Antibody Fv design against a Caulobacter pentapeptide repeat protein

The starting design is an antibody Fv modelled against a pentapeptide repeat-containing protein from Caulobacter. Its VH loops gather around a histidine and its aromatic neighbours, while the first VL loop lies across adjacent turns. All structures and binding effects here are computed, and none has been measured.

Target: MDAQITESQLLARYRRGERVFSNLDIVADGSDALESAVLDGVEMRGCCLAVSLRGTSLRRSGMRCNLKTCDFTGADLTGADFRDAALCATTFKGAKMEGARFAGAFFHSYSLADGETPDW

Starting design: VH: EVQLVESGGGVVQPGGSLRLSCAASGFTFSDYEISWIRQAPGKGLEWVSGIEGKFRRAYYRDSVKGRFTISRDNSRKTLYLQMNSLRAEDTAVYYCARILDTRDYDGGFDYWGQGTTVTVSS VL: DIVMTQTPLSLPVTPGEPASISCRSNQDLRRFGRDSRLEWYLQKPGQSPRLLIYKASDRFSGVPDRFSGSGAGTDFTLRISRVEAEDVGVYYCMQSHRGPQTFGQGTKVDIK

Predicted starting complex, target first:
């Protein structure tokens, strides 16, 4: 079982300069603190996120983790790495995905091919 | 109570067509990916095709691409498999099965129908 | 495609005694060093398959606690702590790590 932190705690730690988060269960606390936040360059190593990232800046981030249920509507994912990520129940409407990588990301029986991006 | 009931199997000549149906009840059909899995006589299990519920994106094993079409009617809670250009190697019992989908995991098949038999013989 | 290999292919059992079935994958089934995406099914004679274990070790709802799954990565075991007569049938492992999902060849469990 992973240690759990809230979306507000994640943002506070990022603002203090942390960029690498490992083996954390990151959960909503009702604040929507990550919506429209800047989390550029963040690396989520083996994390599980269940949060809203609507409009969040995640440029060049490492998102090779469990993202089931996350909302990326309108997020800036430019250059982000989503390879092998779990994407069941996510949404990417309006997200910027230039240079983002999704090879091997999956939901249910489907795995994304090299060069493919979510269209949901 | 989750139930899946297949129908539409039969005997057909090579090159023929069949349409299988799977009637679902006891769950919110549109929330789940459903797959067709087959079992040739005396053989093991083989995944054939799947279709997710929200966007209705369909997936196929390579050997059936272009010949089989999976579809669903969410209002009728029914899954279909249109099988064209049938070959002897398509002879099998065909099961529909629902993907296990929990908050943090989506894998495996938690409920299966009873199966419907397709026989392709010359 | 990921190849799943089961041993043994035939397993005669005596009721009341333990039994084990091995499943090996030719690829690591872990995502991010975490959950191994492996399932176990039982197909009783004349029936469709039913799910026993998912995520390598989690029992599905309604499955008796005499069934347990263990292992990670590439090597997995299904154990039956005390075999009952109704446990006869063919056991399959399946990987859900990458599409297409692929099954082991099956282990037929019969009473001696």
């Amino acid at each position: 079982m992973d240690a759990q932190i809230t979306e507000s705690q994640l943002l506070a730690r990022y603002r203090r300069g942390e960029r690498v988060f490992s083996n954390l269960d990151i959960v909503a606390d009702g604040s929507d603190a990550l919506e429209s936040a800047v989390l550029d360059g963040v690396e989520m190593r083996g994390c599980c996120l269940a949060v809203s990232l609507r409009g969040t800046s995640l440029r060049r981030s490492g998102m090779r983790c469990n993202l089931k249920t996350c909302d990326f509507t309108g997020a800036d994912l430019t250059g982000a790495d989503f390879r092998d990520a779990a994407l069941c129940a996510t949404t990417f409407k309006g997200a910027k995905m230039e240079g983002a990588r999704f090879a091997g990301a999956f939901f249910h029986s489907y795995s994304l091919a090299d060069g493919e991006t979510p269209d949901w | 109570e989750v139930q899946l009931v297949e129908s539409g199997g039969g005997v057909v000549q090579p090159g023929g067509s069949l349409r299988l149906s799977c009637a679902a009840s006891g769950f919110t059909f549109s929330d789940y990916e459903i797959s067709w899995i087959r079992q040739a006589p005396g053989k093991g299990l083989e995944w054939v095709s799947g279709i997710e519920g929200k966007f209705r994106r369909a997936y196929y094993r390579d050997s059936v691409k272009g010949r089989f079409t999976i579809s669903r009617d969410n209002s009728r809670k029914t899954l279909y498999l249109q099988m064209n250009s049938l070959r002897a190697e398509d002879t099998a019992v065909y099961y529909c099965a629902r993907i296990l989908d929990t908050r943090d995991y989506d894998g495996g098949f938690d409920y299966w129908g009873q199966g419907t038999t397709v026989t392709v013989s010359s | 495609d990921i190849v799943m290999t089961q041993t043994p292919l035939s397993l005669p059992v005596t009721p009341g005694e333990p039994a084990s079935i091995s499943c090996r994958s030719n690829q690591d089934l872990r995502r991010f060093g975490r959950d191994s995406r492996l399932e176990w099914y039982l197909q009783k004679p004349g029936q469709s398959p039913r799910l026993l274990i998912y995520k390598a070790s989690d029992r599905f709802s309604g499955v008796p606690d005499r069934f347990s799954g263990s292992g990670a990565g590439t090597d997995f075991t299904l154990r039956i702590s005390r075999v009952e007569a109704e446990d006869v049938g063919v056991y399959y492992c399946m990987q859900s790590h990458r599409g297409p999902q692929t099954f082991g060849q099956g282990t037929k469990v019969d009473i001696k």

Numbering is sequential along each chain. VH Glu33, Ile99 and Asp106 surround target His108, with salt bridges farther out from VH Arg57 to Glu116 and Asp119 and from VH Asp101 to Lys68. VL Arg31, Phe32 and Arg34 cover target Asp84, Arg64 and Asp2, respectively. Each candidate is made from, and compared with, the best design so far, called the parent.

The first candidate has asparagine in place of VH Glu33, a substitution predicted to reduce affinity sharply. Glutamate hydrogen bonds to the side chain and backbone of target Ser109. The shorter, neutral asparagine bonds to His108 but loses Ser109, suggesting that this position needs glutamate's reach or charge.

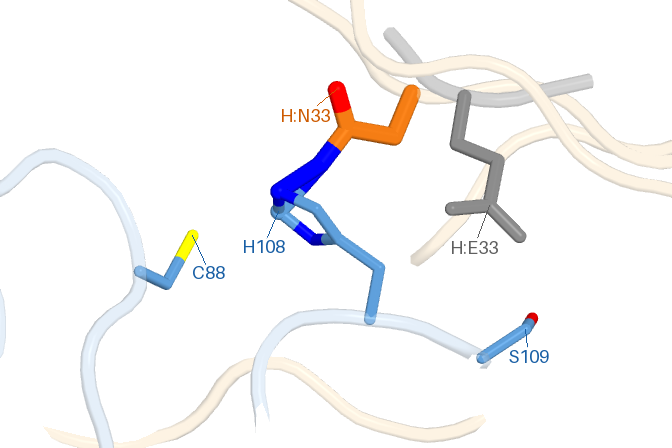
Asparagine (orange) in place of VH Glu33 (gray), with target Cys88, His108 and Ser109 in blue. Only one of the repeated predictions is pictured each time, with dashes for its possible hydrogen bonds; the description keeps to bonds found in a majority of the models.

With phenylalanine in place of VH Asp106 and histidine in place of VL Arg37, the modelled interaction suffers. The new phenylalanine lies against target Cys88, Phe106 and His108 but cannot keep aspartate's hydrogen bond to the His108 backbone. Histidine gives up arginine's contact with Phe106. Either loss could be responsible.

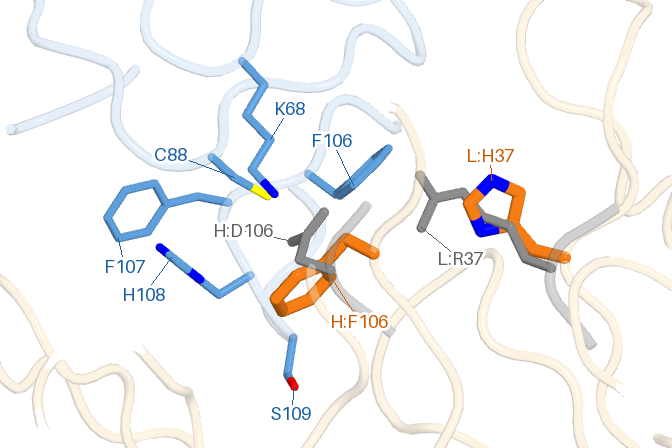
Phenylalanine in place of VH Asp106 and histidine in place of VL Arg37, with target Cys88, Phe106 and His108.

Phenylalanine in place of VH Arg57, together with tyrosine in place of VH Arg103, is expected to make the binder less potent. Position 57 trades its salt bridges to target Glu116 and Asp119 for packing against Phe107 and Tyr110. Position 103 only grazes the target in either form, so the lost charge pairing is the likelier cause.

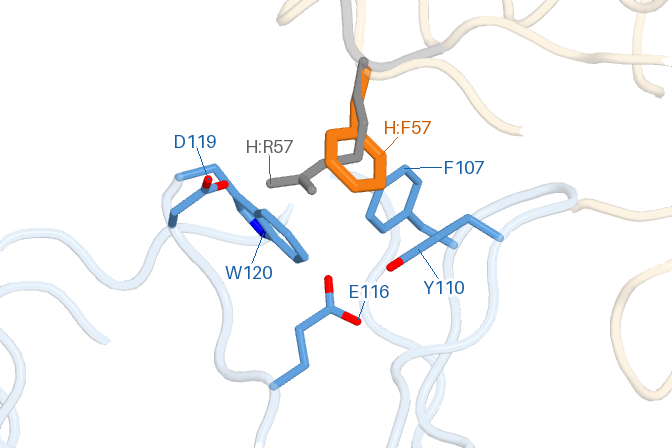
Phenylalanine in place of VH Arg57, with target Phe107, Tyr110, Glu116 and Asp119.

Leucine in place of each of VH Phe55, VH Asp106 and VL Phe32 greatly reduces predicted affinity. In the parent, these residues meet target Trp120, His108 and the Arg64 region, respectively. The variant cannot be placed reliably on the target, so its contacts offer no way to divide the blame.

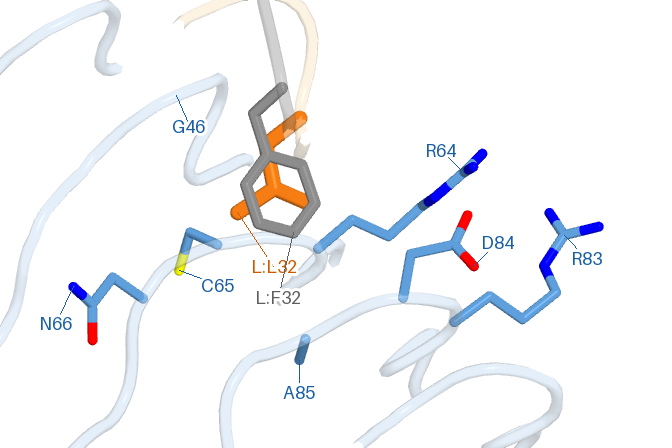
Leucine in place of VL Phe32, with target Arg64, Cys65 and Ala85.

With phenylalanine in place of VH Arg57 on its own, the computed interaction suffers. The ring settles against target Phe107 and Trp120, and the salt bridges again disappear. Aromatic packing apparently does not repay leaving Glu116 and Asp119 without a positive partner.

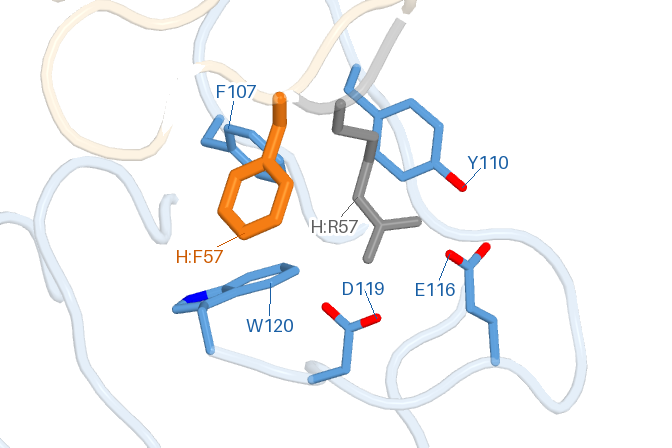
Phenylalanine in place of VH Arg57, with target Phe107, Glu116, Asp119 and Trp120.

Phenylalanine in place of VH Tyr59 and glycine in place of VL Phe32 should, by prediction, leave the binder about equally potent. Position 59 keeps target Tyr110 and adds Ser109. Glycine loses the packing on Arg64, Cys65 and Ala85, but its backbone hydrogen bonds to those of Asn66 and Asp84, which may compensate. The parent is retained.

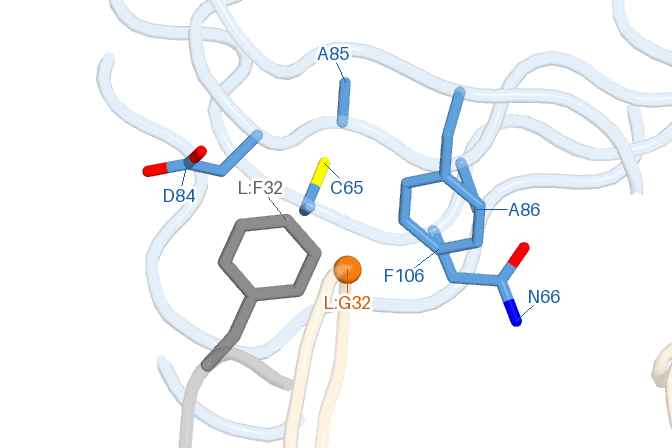
Glycine in place of VL Phe32, with the old binder laid onto the new pose beside target Cys65, Asn66 and Asp84.

Serine in place of VH Arg103 and tyrosine in place of VH Asp106 are together predicted to reduce affinity severely. No dependable pose emerges. Since Arg103 only brushes the parent's target surface, suspicion falls on putting a bulky ring where aspartate bonds to target His108, though that change is not isolated.

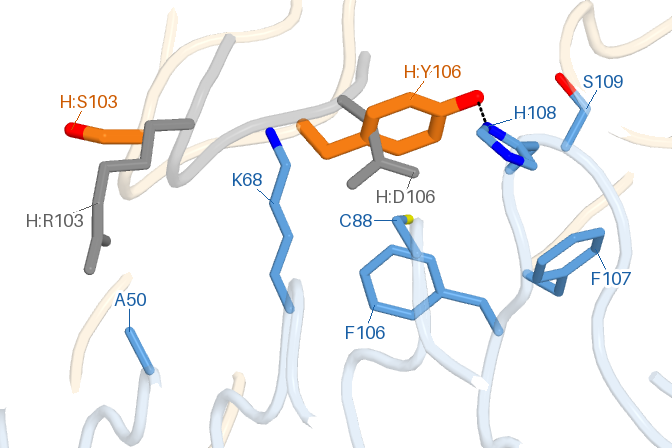
Tyrosine in place of VH Asp106 and serine in place of VH Arg103, with target Ala50, Lys68 and His108.

When glycine stands in place of both VL Phe32 and VL Arg34, the predicted interaction suffers. Gly32 now makes only glancing contact with target Arg64, and Gly34 loses the salt bridge to Asp2 and the hydrogen bond to the Gly46 backbone. Glycine at 32 was tolerated earlier, so losing the arginine, or loosening the loop further, may explain the difference.

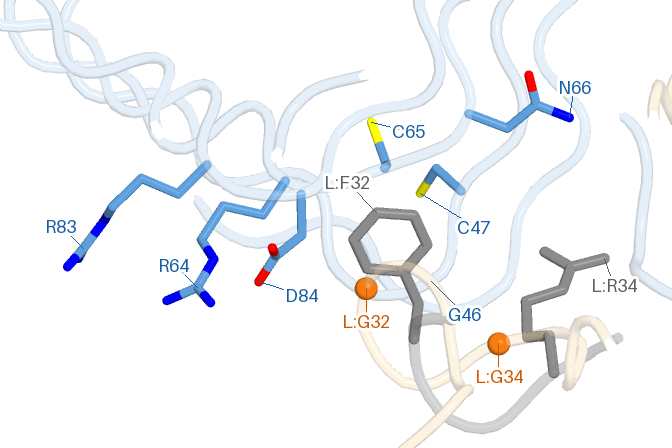
Glycine in place of VL Phe32 and Arg34, with target Gly46, Arg64 and Cys65.

Leucine in place of VH Ile99 and tyrosine in place of VL Arg98 leave expected potency about the same. Leucine preserves the packing on target His108, while tyrosine exchanges a salt bridge with Asp84 for contact with Ser111. That bridge seems dispensable, but neither substitution is carried forward.

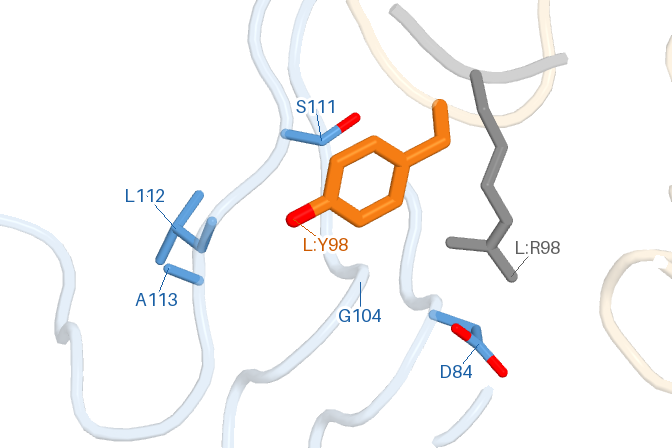
Tyrosine in place of VL Arg98, with target Asp84 and Ser111.

Tyrosine in place of VH Glu52 enhances predicted affinity. Glutamate rests against target Phe107 only, whereas tyrosine spans Cys88, Phe107 and His108, and VH Phe55 now reaches Phe107 too. A broad ring plausibly suits this largely nonpolar patch better than a carboxylate does. This candidate becomes the parent.

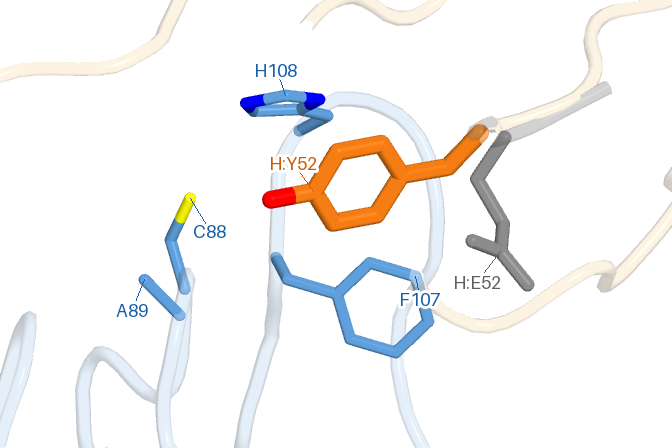
Tyrosine in place of VH Glu52, with target Cys88, Phe107 and His108.

With asparagine in place of VH Tyr52, leucine in place of VH Ile99 and glutamine in place of VH Asp101, the modelled interaction suffers badly. Asparagine retains target Phe107 but loses Cys88 and His108. Neutral glutamine forfeits the Lys68 salt bridge and a hydrogen bond to His108. Leucine still packs on His108, making the other two substitutions the stronger suspects.

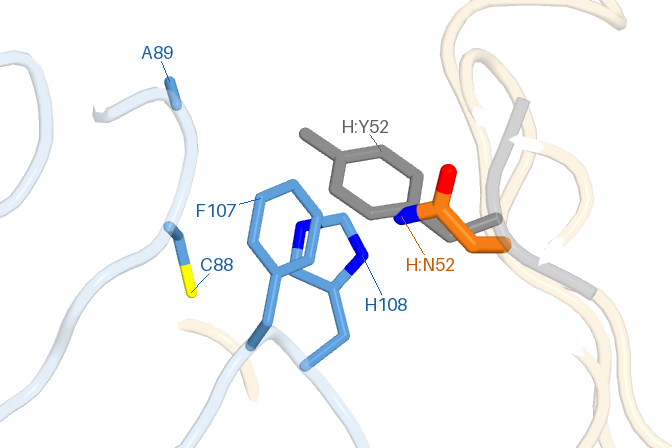
Asparagine in place of VH Tyr52, with target Cys88, Phe107 and His108.

Isoleucine in place of VH Phe55 and phenylalanine in place of VL Gln101 are predicted to render the binder more potent. Isoleucine keeps target Phe107 and Trp120. Phenylalanine gives up a hydrogen bond to Ser109 but packs against both it and His108, and VH framework residue Trp47 joins in at Ser109. Closer enclosure of this loop may explain the gain, although the credit is shared. Both substitutions pass into the new parent.

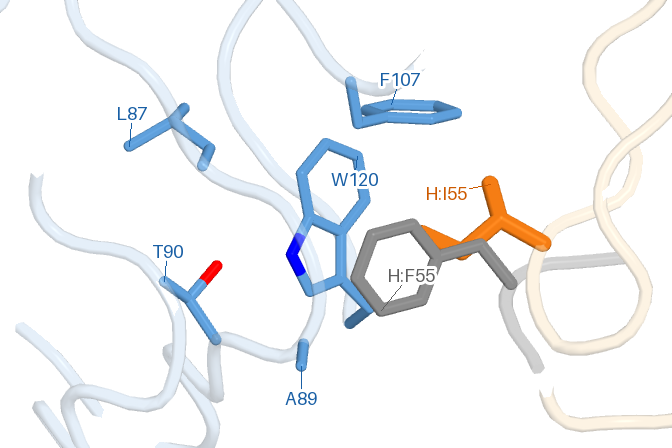
Isoleucine in place of VH Phe55, with target Phe107 and Trp120.

Tryptophan in place of VH Tyr52, glutamine in place of VH Arg103 and leucine in place of VL Phe32 together reduce computed affinity steeply. Tryptophan holds the same partners as tyrosine, target Phe107 and His108. Glutamine loses the salt bridge that Arg103 makes with Asp25 in this parent, and leucine lets go of Asn66 and Ala85. The damage could come from any of the three.

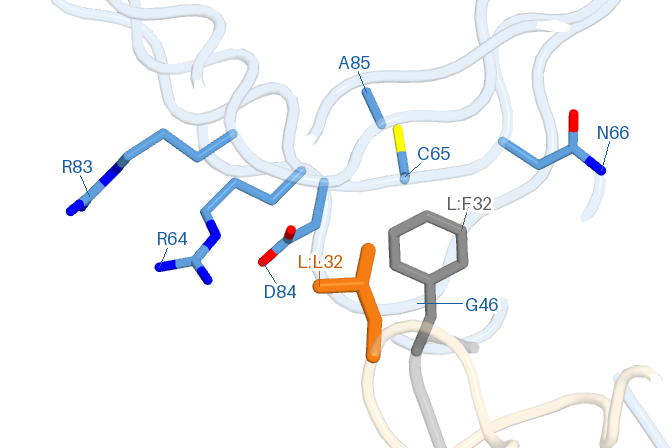
Leucine in place of VL Phe32, with target Arg64, Asn66, Asp84 and Ala85.

With aspartate in place of VH Tyr59, glutamate in place of VH Asp101 and isoleucine in place of VL Arg30, the predicted interaction benefits. The longer glutamate keeps the salt bridge to target Lys68 while also touching and hydrogen bonding to His108. Neither Asp59 nor Ile30 makes lasting contact, so glutamate is the most visible explanation, though indirect effects are possible. All three are carried forward in the new parent.

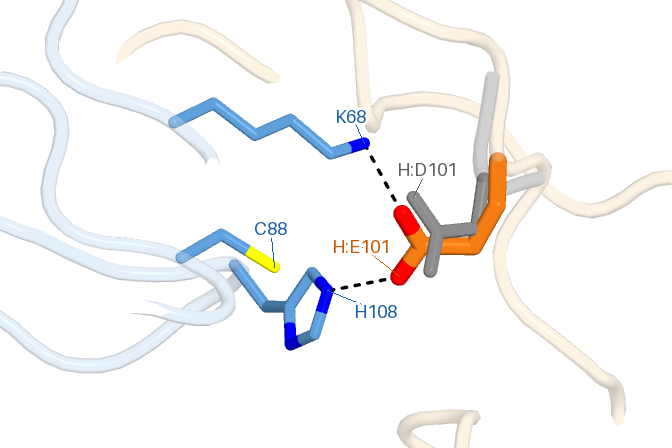
Glutamate in place of VH Asp101, with target Lys68 and His108.

Leucine in place of VL Arg31 is expected to make the binder less potent. It still lies against target Phe106 but cannot hydrogen bond to the Asp84 backbone. New bonds from VL Arg98 to Gly104 and Ser111 do not make up the difference. This site seems to favor a long side chain with a polar, positive tip.

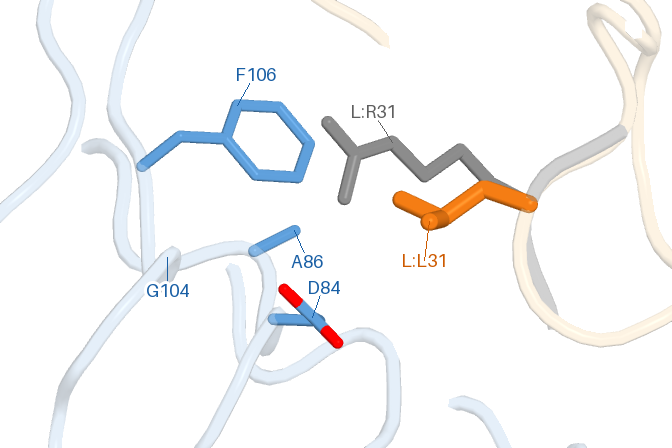
Leucine in place of VL Arg31, with target Asp84 and Phe106.

Valine in place of VH Ile55 and glutamine in place of VL Gly99 reduce predicted affinity. Valine keeps target Phe107 and Trp120, and glutamine adds packing on Ser109 and Tyr110, while VH Glu33 loses its hydrogen bond to His108. The contacts do not clearly explain the result, though a smaller side chain at 55 or crowding at 99 could contribute.

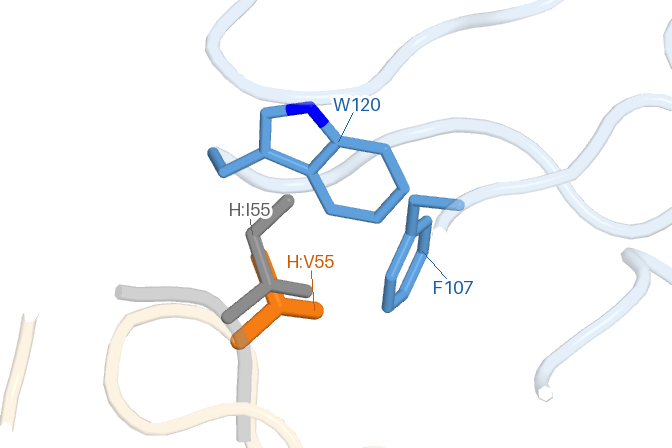
Valine in place of VH Ile55, with target Phe107 and Trp120.

With histidine in place of VH Arg57 and valine in place of both VH Ala58 and VH Tyr105, the computed interaction suffers. Histidine packs among the target aromatics and hydrogen bonds to Asp119, but the salt bridges are gone, echoing phenylalanine here. Val58 remains marginal and Val105 keeps its backbone bond to Lys68. VH Asp104 and Asp106 also lose hydrogen bonds, so position 57 may not be the whole cause.

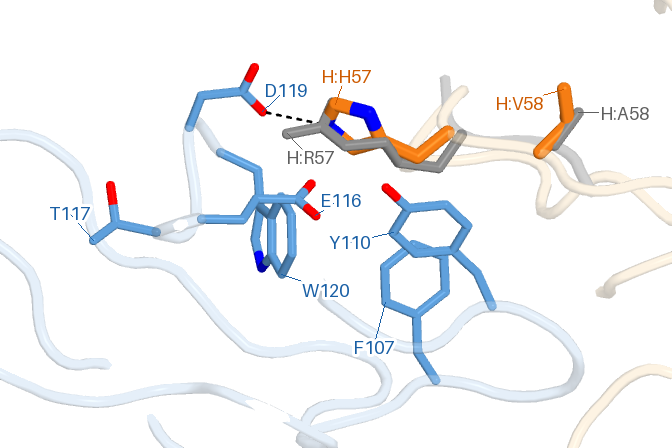
Histidine in place of VH Arg57 and valine in place of VH Ala58, with target Tyr110, Glu116, Asp119 and Trp120.

The best design overall carries VH Tyr52, Ile55, Asp59 and Glu101 with VL Ile30 and Phe101. It is predicted to bind far better than the start, with a confidently modelled interface.

Final design: VH: EVQLVESGGGVVQPGGSLRLSCAASGFTFSDYEISWIRQAPGKGLEWVSGIYGKIRRADYRDSVKGRFTISRDNSRKTLYLQMNSLRAEDTAVYYCARILETRDYDGGFDYWGQGTTVTVSS VL: DIVMTQTPLSLPVTPGEPASISCRSNQDLIRFGRDSRLEWYLQKPGQSPRLLIYKASDRFSGVPDRFSGSGAGTDFTLRISRVEAEDVGVYYCMQSHRGPFTFGQGTKVDIK

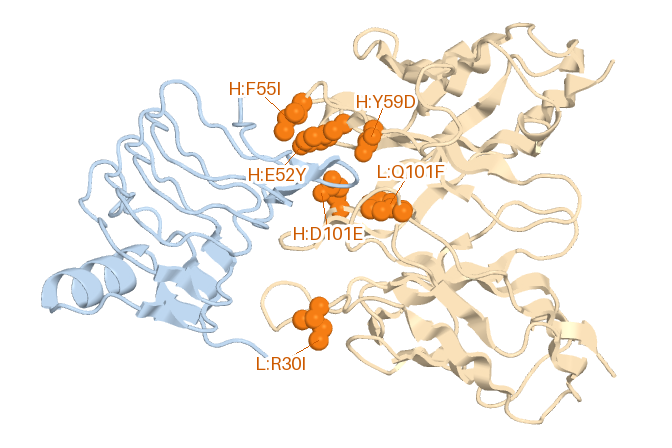
The final complex, with the target pale blue, the binder pale orange and side chains that differ from the start as orange spheres.

The predictions favor a binder that surrounds target Phe107, His108 and Ser109 with both packing and hydrogen bonds. The packing comes from tyrosine at VH 52, isoleucine at VH 55, an aliphatic residue at VH 99 and phenylalanine at VL 101. The hydrogen bonds come from acidic residues: glutamate at VH 33, aspartate at VH 106 and glutamate at VH 101, which also pairs with Lys68. Farther out, the models favor arginines, with VH 57 facing Glu116 and Asp119, VH 103 facing Asp25, VL 31 facing Asp84 and Phe106, and VL 34 facing Asp2 and Asp25. Single substitutions support VH Glu33, Tyr52 and Arg57 and VL Arg31, while the rest depend on combined changes.

VH 59 and VL 98 appear more forgiving, and VL 32 is best left as phenylalanine, although glycine is tolerated in one setting. The predictions argue against asparagine at VH 33, bulky or hydrophobic residues at VH 106, and trading the arginines' polar contacts for packing alone.